Edits to an antibody Fv against the ACB domain of GCP60

The starting design was an antibody Fv modelled against the ACB domain of human Golgi resident protein GCP60.

Starting design: VH: QVQLVQSGAEVKKPGASVKVSCKAFGYTFTAYAMHWVRQAPGQGLEWVGWINFRTDDIRYAQKFQGRVTMTRDTSISTAYMELSRLRSDDTAVYYCARQEITPYGYIDSWGQGTMVTVSS VL: DIQMTQSPSSVSASVGDRVTIACQASQYVKNYLNWYQQRPGKAPQLLIYAASRLFSGVPSRFSGSGSGTDFTLTINSLQPEDFATYYCQQGYSDTATFGGGTKLEIK

Target: LEELYGLALRFFKEKDGKAFHPTYEEKLKLVALHKQVLMGPYNPDTCPEVGFFDVLGNDRRREWAALGNMSKEDAMVEFVKLLNRCCHLFST

Predicted complex (target, then binder):
Amino acid sequence: LEELYGLALRFFKEKDGKAFHPTYEEKLKLVALHKQVLMGPYNPDTCPEVGFFDVLGNDRRREWAALGNMSKEDAMVEFVKLLNRCCHLFST
Amino acid sequence: QVQLVQSGAEVKKPGASVKVSCKAFGYTFTAYAMHWVRQAPGQGLEWVGWINFRTDDIRYAQKFQGRVTMTRDTSISTAYMELSRLRSDDTAVYYCARQEITPYGYIDSWGQGTMVTVSS
Amino acid sequence: DIQMTQSPSSVSASVGDRVTIACQASQYVKNYLNWYQQRPGKAPQLLIYAASRLFSGVPSRFSGSGSGTDFTLTINSLQPEDFATYYCQQGYSDTATFGGGTKLEIK
């Protein structure tokens, strides 16, 4: 699982905006799932403040918070599943 | 090219309303937000309000609360600001100003401005 | 609303001079502080965002610094096209307040 997730993450970082064009919402979800893997669940007490007009920052925080207590392993699975839905090239 | 083209100058009497339009070119309208900012003759910039086109979240400066309405028509990529119960001190140039959805959320493009003159 | 105080309100300077403009917020705004230039008869244009980041196409003689409540715009080696009015603006709270402006005039 971790090996497949690592490949998927590399594909996302390298191909976004080139061969891979997720919607704004799909990208928010991919970033949130990656954050859950890296940092665990959103914690409002420890997360850096985001200015009101930082729309991207607030959308990312909101999407991360929406994952709740999803486990690291479940977040990896959901990341790969979402990436596969967005781009068949990764699955081949 | 990103371009914001505003409606023409308006002359109004006290107590009337004005609706300023701002048509967007060269980008996906719903991926951004819009500020409205005014500038009275010889004065500084004054923030009026903001609308997020993706979520329809709206904020108004307290000074304008109850007198301003911000709307949009996505089908023609156009934002609107309507100011009611006009007073002579509402005489100003009104700008629309695009906020790109990037880190920090800054204003990266401005319309040419619309002069609104309120006189009896 | 967060009040933004700029100083000075105007400054006279010569081509080649170094000019420093200050902006103070009444409350903490982290680094959500932008600087705009407005030439006479024109709409404003972004110079600096996030307190210190230069917007694309802006000359490197412009720089910004500060965080929290105290911010500075510096123009090194002033050029003729730099004579304009400069505004700071905070984007931290749910009202995006502007400073009162600093008019930079040729000496």

The Fv sat over a target loop running from Pro48 to Asp54. Target Phe53 was surrounded by heavy His35, Trp47, Trp50 and Gln99 and light Ala96, while target Phe52 lay against heavy Trp50, heavy Arg59 and light Asp94. Light Lys30, Tyr32, Gly91 and Tyr92 hydrogen-bonded to the loop, as did heavy Gln99. On the neighbouring helices, heavy Ile101 met target Tyr24 and Leu56, and heavy Arg54 formed salt bridges with target Glu25 and Asp59.

Binder residues are marked heavy or light, and numbering is sequential along each chain. All structures and outcomes came from computer prediction, and nothing was measured in a laboratory.

Trial 1. Changing heavy Pro103 to Met and light Tyr32 to Arg gave a design expected to be a far weaker binder than the start. The proline had only grazed target Asp54 and Leu56, whereas the tyrosine had covered target Val50, Gly51 and Asp54 and hydrogen-bonded to the last two. Losing that ring was the likelier cause, but the variant could not be placed reliably, so its contacts were unknown.

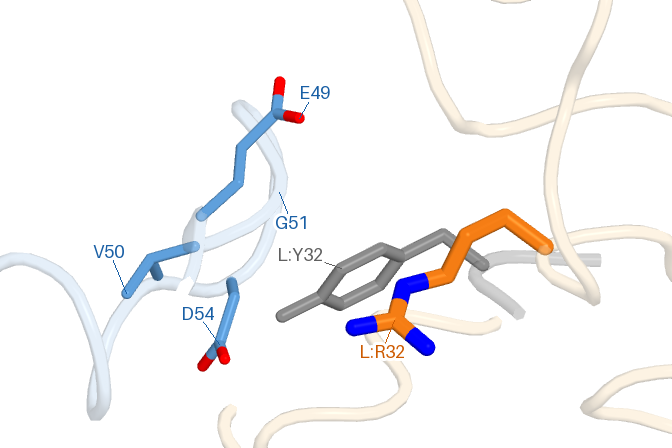
Light Tyr32 to Arg beside target Glu49, Val50, Gly51 and Asp54, with the old side chain gray, the new one orange and target residues blue. Here and below, any dashes link polar atoms that lie close in one sampled model; the text counts only contacts that most of the models share.

Trial 2. With heavy Arg54 to Phe, Asp57 to Glu, Ile101 to Leu and Thr102 to Ser, the Fv was expected to be a weaker binder than the start. No dependable pose emerged. Phenylalanine could not reproduce the arginine's salt bridges, and leucine may have fitted target Tyr24 and Leu56 differently from isoleucine. The other two positions had made only marginal contact.

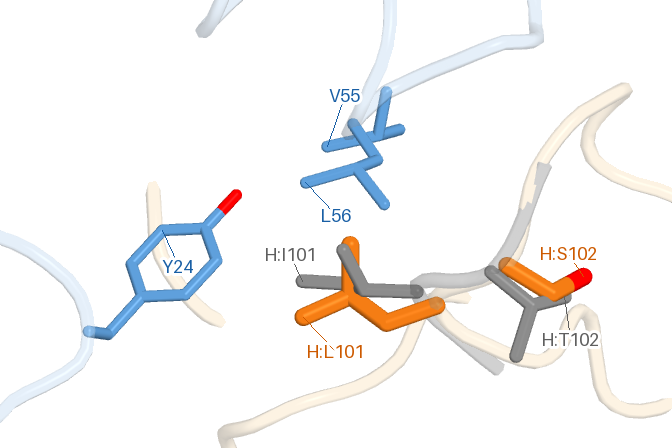
Heavy Ile101 to Leu and Thr102 to Ser, with target Tyr24, Val55 and Leu56.

Trial 3. Heavy Trp50 to Ile, Arg59 to Leu and Tyr104 to His were combined with light Thr95 to Tyr, and a much weaker binder than the start was expected. The tryptophan had spanned target Phe52 and Phe53, and the arginine had flanked Phe52, while the other two residues scarcely reached the loop. Smaller side chains may have left the target rings poorly covered, although the new pose was too uncertain to show this.

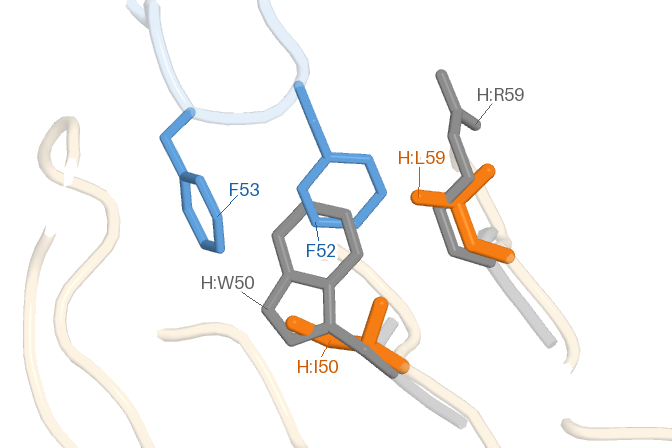
Heavy Trp50 to Ile and Arg59 to Leu near target Phe52 and Phe53, with the old binder laid onto the new pose.

Trial 4. Heavy Ile101 to Leu with light Gly91 to Ile left the expected binding about the same. The leucine touched target Val55 in place of Tyr24 and Leu56. Light Ile91 kept the backbone hydrogen bond to target Phe53 and added nonpolar contact with it. A gain and a loss may have cancelled, or neither edit may have mattered much, and both were set aside.

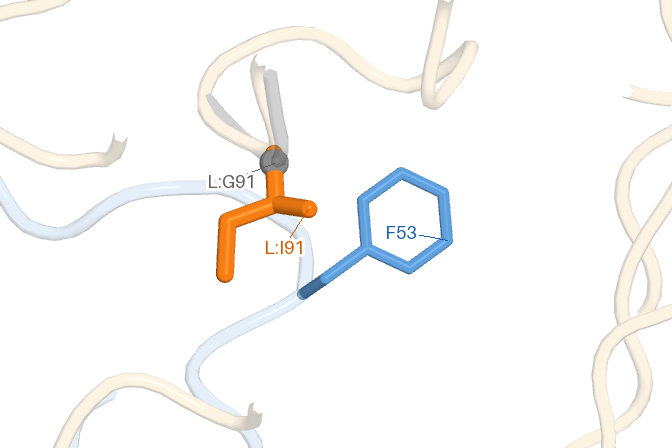
Light Gly91 to Ile beside target Phe53.

Trial 5. After heavy Tyr104 to Arg and light Tyr92 to Trp, the design was expected to bind about as well as the start. The arginine made a salt bridge and a backbone hydrogen bond to target Asp54, which its predecessor had only brushed. The tryptophan still lay against target Glu49 and Gly51 and kept the backbone bond to Phe52, but lost the hydrogen bond to Glu49. This exchange of polar contacts brought no net benefit and was not kept.

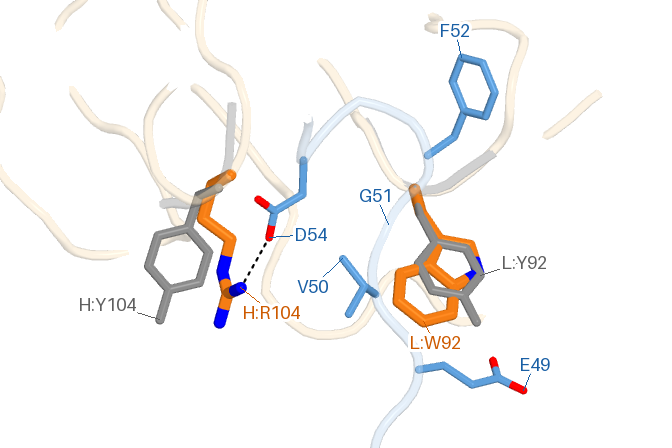
Light Tyr92 to Trp and heavy Tyr104 to Arg, with target Glu49 through Phe52 and Asp54.

Trial 6. The edits heavy Arg54 to Lys and light Lys30 to Ser made little difference to predicted binding. Heavy Lys54 kept the salt bridge to target Glu25 but gave up Asp59 and Tyr24. Light Ser30 lost the hydrogen bond to the target Glu49 backbone, and light Tyr92 lost its packing against Glu49 and Gly51. These contacts may have been dispensable, or offset by removing the arginine's charge from beside target Arg62. The start remained the best design so far.

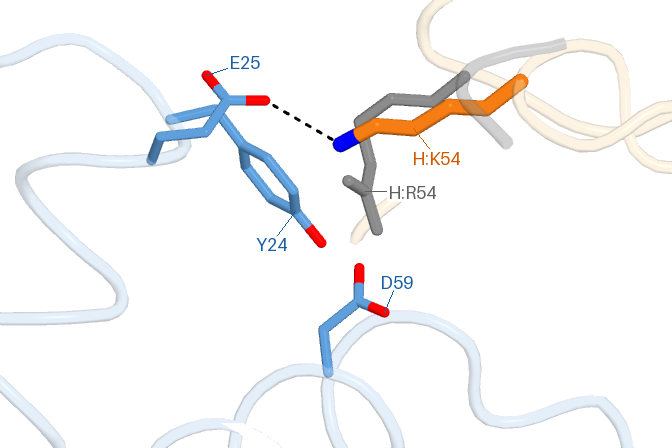
Heavy Arg54 to Lys, with target Tyr24, Glu25 and Asp59.

Trial 7. Heavy Thr102 to Arg, heavy Pro103 to Gly and light Gly91 to Leu produced what was expected to be a stronger binder. Light Leu91 set a hydrophobic side chain against target Phe53, though the backbone hydrogen bond there was lost. Heavy Arg102 reached target Tyr24 as heavy Arg54 left it, and heavy Gly103 only skimmed Leu56. Fuller burial of Phe53 may have helped, but isoleucine had also touched that residue without a net gain, so side-chain shape or the heavy edits could have mattered too. All three edits were carried forward.

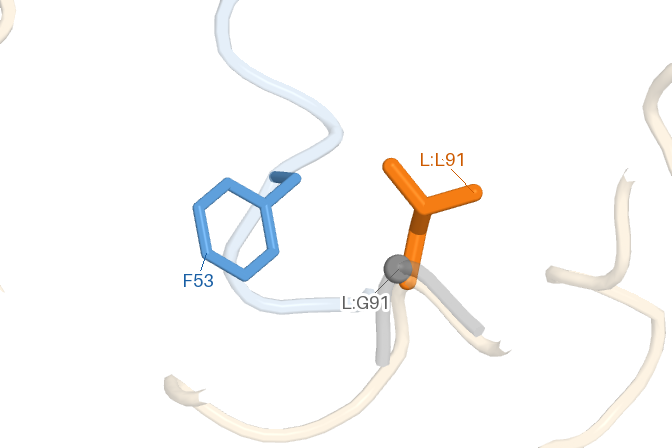
Light Gly91 to Leu beside target Phe53.

Trial 8. Adding heavy Asp57 to Glu and light Asp94 to Pro was expected to make a slightly stronger binder than the best design so far. The glutamate, like the aspartate, hardly touched target Phe52. The proline kept its position's contact with Phe52, and its rigid, uncharged ring plausibly suited an aromatic neighbour better than a carboxylate did. Elsewhere, heavy Arg54 engaged target Tyr24 and Glu25, and light Leu91 formed the backbone bond to target Phe53. Both edits were retained.

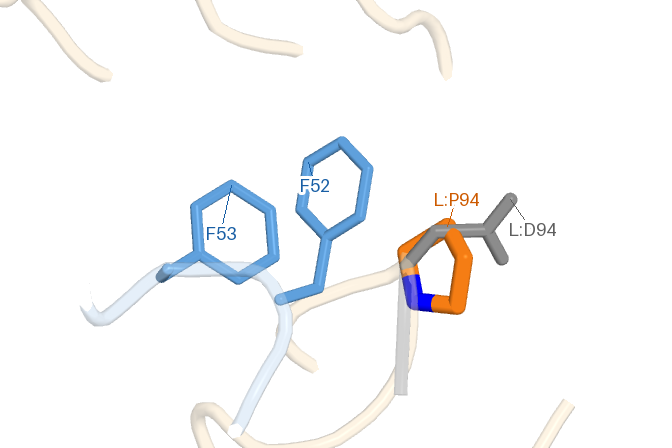
Light Asp94 to Pro, with target Phe52 and Phe53.

Trial 9. Heavy Tyr104 to Pro and Gly105 to Val came with light Arg53 to Ser and Tyr92 to Phe, and the result was expected to be a slightly stronger binder. The valine met target Phe53 and Asp54, where glycine had made no lasting contact. Light Phe92 preserved the tyrosine's contacts except the hydrogen bond to target Glu49, and the other two positions stayed clear of the target. Heavy Ile101 gained a backbone bond with target Leu56, while heavy Arg54 drew back from Tyr24. The small gain may have reflected a better-seated heavy CDR3 loop, and this became the best design so far.

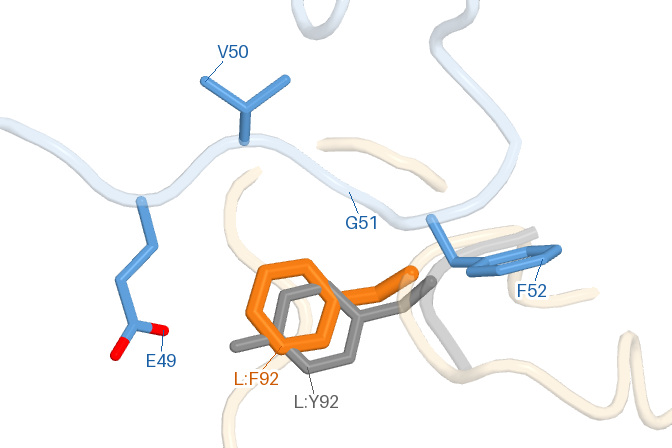
Light Tyr92 to Phe, with target Glu49, Val50, Gly51 and Phe52.

Trial 10. A design carrying heavy Trp50 to Ile and Arg54 to Tyr was expected to be a far weaker binder than the best design so far. The isoleucine still touched target Phe53 but no longer Phe52, and the tyrosine found no stable partner. Hydrogen bonds from heavy Ile101 to target Leu56 and light Lys30 to target Glu49 disappeared, although heavy Arg102 gained a salt bridge with target Glu25. Since heavy Arg54 had by then been marginal, losing the broad indole ring was the more plausible cause.

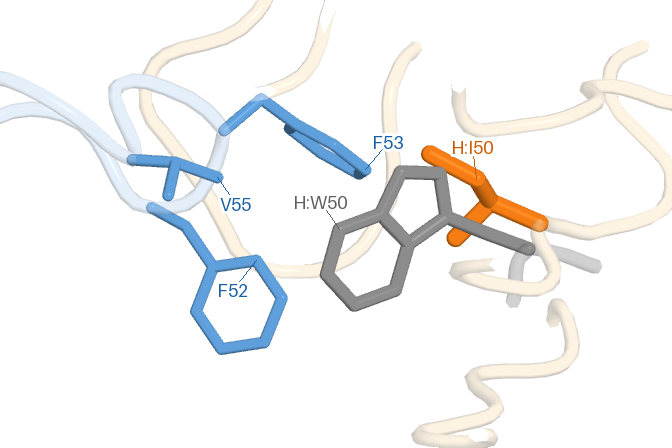
Heavy Trp50 to Ile, with target Phe52, Phe53 and Val55.

Trial 11. Returning heavy Val105 to Gly and changing light Tyr32 to Met gave a binder of much the same expected strength. The glycine gave up target Phe53 and Asp54. The methionine still covered target Gly51 and Asp54, but lacked the tyrosine's hydrogen bonds and its contact with Val50. Heavy Ile101 switched its backbone bond from target Leu56 to Tyr24, which heavy Arg54 also rejoined, perhaps in compensation. Set against trial 1, this suggested that light position 32 tolerated an uncharged replacement better than arginine. Neither edit was kept.

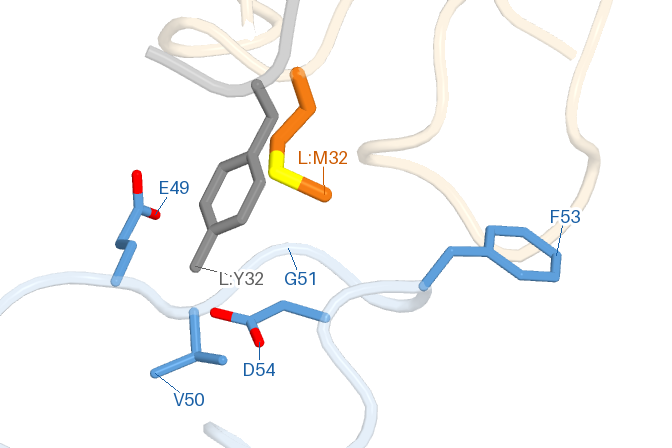
Light Tyr32 to Met, with target Glu49, Val50, Gly51, Phe53 and Asp54.

Trial 12. Heavy Trp50 to Tyr, Gln99 to Asp and Gly103 to Tyr, together with light Leu91 to Val, were expected to yield a much weaker binder. The complex was too uncertain for new contacts to be read. Three of the replaced residues had held target Phe53, the glutamine through a hydrogen bond to its backbone. Shortening them and adding a charge probably disturbed that pocket, though the added bulk near target Leu56 could also have contributed.

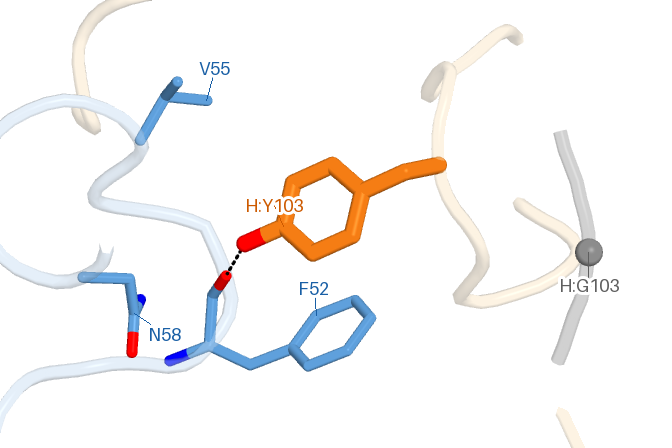
Heavy Gly103 to Tyr near target Phe52, Val55 and Asn58, with the old binder laid onto the new pose.

Trial 13. From heavy Arg54 to Phe and light Leu91 to Glu, a far weaker binder was expected. The phenylalanine made no persistent contact where the arginine had grazed target Tyr24. The glutamate still lay against target Phe53, but heavy Trp47 lost that residue and heavy Ile101 lost its bond to target Leu56. Removing a carboxylate from water is costly, which made the charge in this hydrophobic pocket the likely problem.

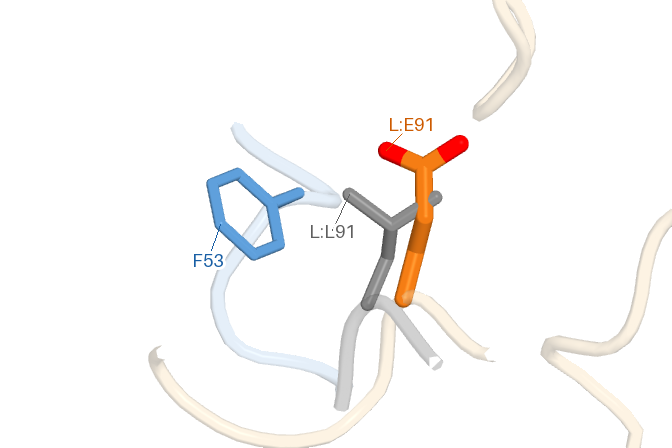
Light Leu91 to Glu beside target Phe53.

Trial 14. Heavy Arg59 to Trp paired with heavy Arg102 to Leu was expected to be a weaker binder than the best design so far. The new side chains kept the arginines' respective partners, target Phe52 and Tyr24, while heavy Val105 lost touch with target Phe53. Greater hydrophobicity brought no advantage, and the contacts explained little beyond that loss.

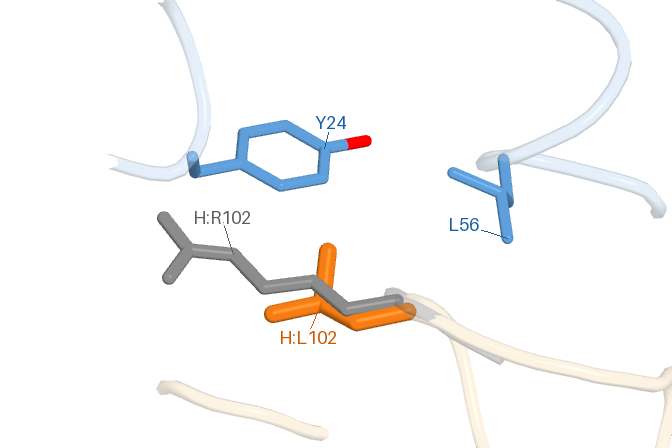
Heavy Arg102 to Leu, with target Tyr24 and Leu56.

Trial 15. Light Leu91 to Met and Ala96 to Val gave a design expected to bind more weakly. Both positions still contacted target Phe53. Heavy Ile101 lost its backbone bond with target Leu56, and heavy Arg102 gained a salt bridge with target Glu25. A longer chain and an added branch may have crowded the pocket, but their effects could not be separated.

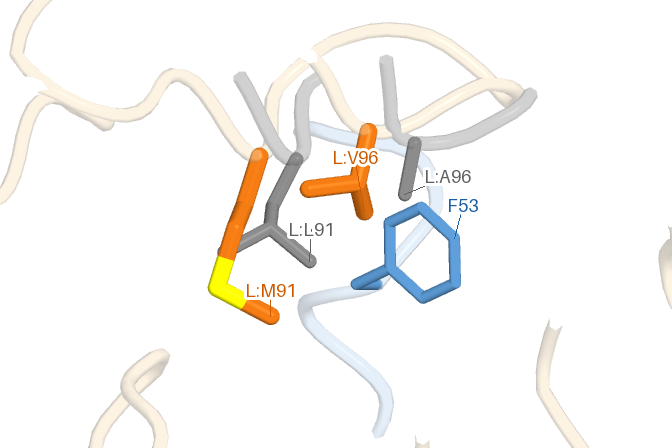
Light Leu91 to Met and Ala96 to Val around target Phe53.

The best design overall came from trial 9. It carried heavy Glu57, Arg102, Gly103, Pro104 and Val105 with light Ser53, Leu91, Phe92 and Pro94. It was expected to be a far stronger binder than the start, and its interface was predicted with moderate confidence.

Final design: VH: QVQLVQSGAEVKKPGASVKVSCKAFGYTFTAYAMHWVRQAPGQGLEWVGWINFRTDEIRYAQKFQGRVTMTRDTSISTAYMELSRLRSDDTAVYYCARQEIRGPVYIDSWGQGTMVTVSS VL: DIQMTQSPSSVSASVGDRVTIACQASQYVKNYLNWYQQRPGKAPQLLIYAASSLFSGVPSRFSGSGSGTDFTLTINSLQPEDFATYYCQQLFSPTATFGGGTKLEIK

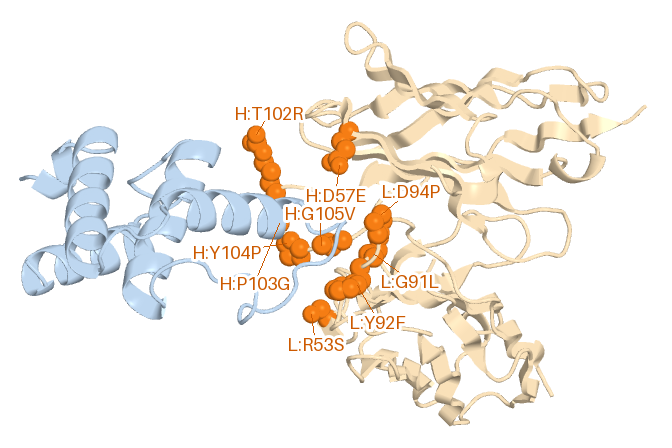
The whole final complex, with the target pale blue, the binder pale orange and side chains that differ from the start as orange spheres.

Because edits always came in groups, the preferences of single positions remained inferences. The predictions favored a snug, uncharged pocket for target Phe53, built from heavy His35, Trp47, Trp50 and Val105 and light Leu91 and Ala96, with heavy Gln99 bonding to the target backbone. For target Phe52, they favored the broad ring of heavy Trp50, flanked by heavy Arg59 and light Pro94. Along the rest of the loop, they accepted Tyr, Trp or Phe at light 92 and Tyr or Met at light 32, while heavy Ile101 and Arg102 covered the helical patch at target Val55, Leu56 and Tyr24. Extra salt bridges did not reliably help. The predictions went against designs that shrank heavy Trp50, replaced heavy Arg59 with a hydrophobic residue, put a charge at light 32 or 91, or reshaped the Phe53 pocket with light Met91 and Val96.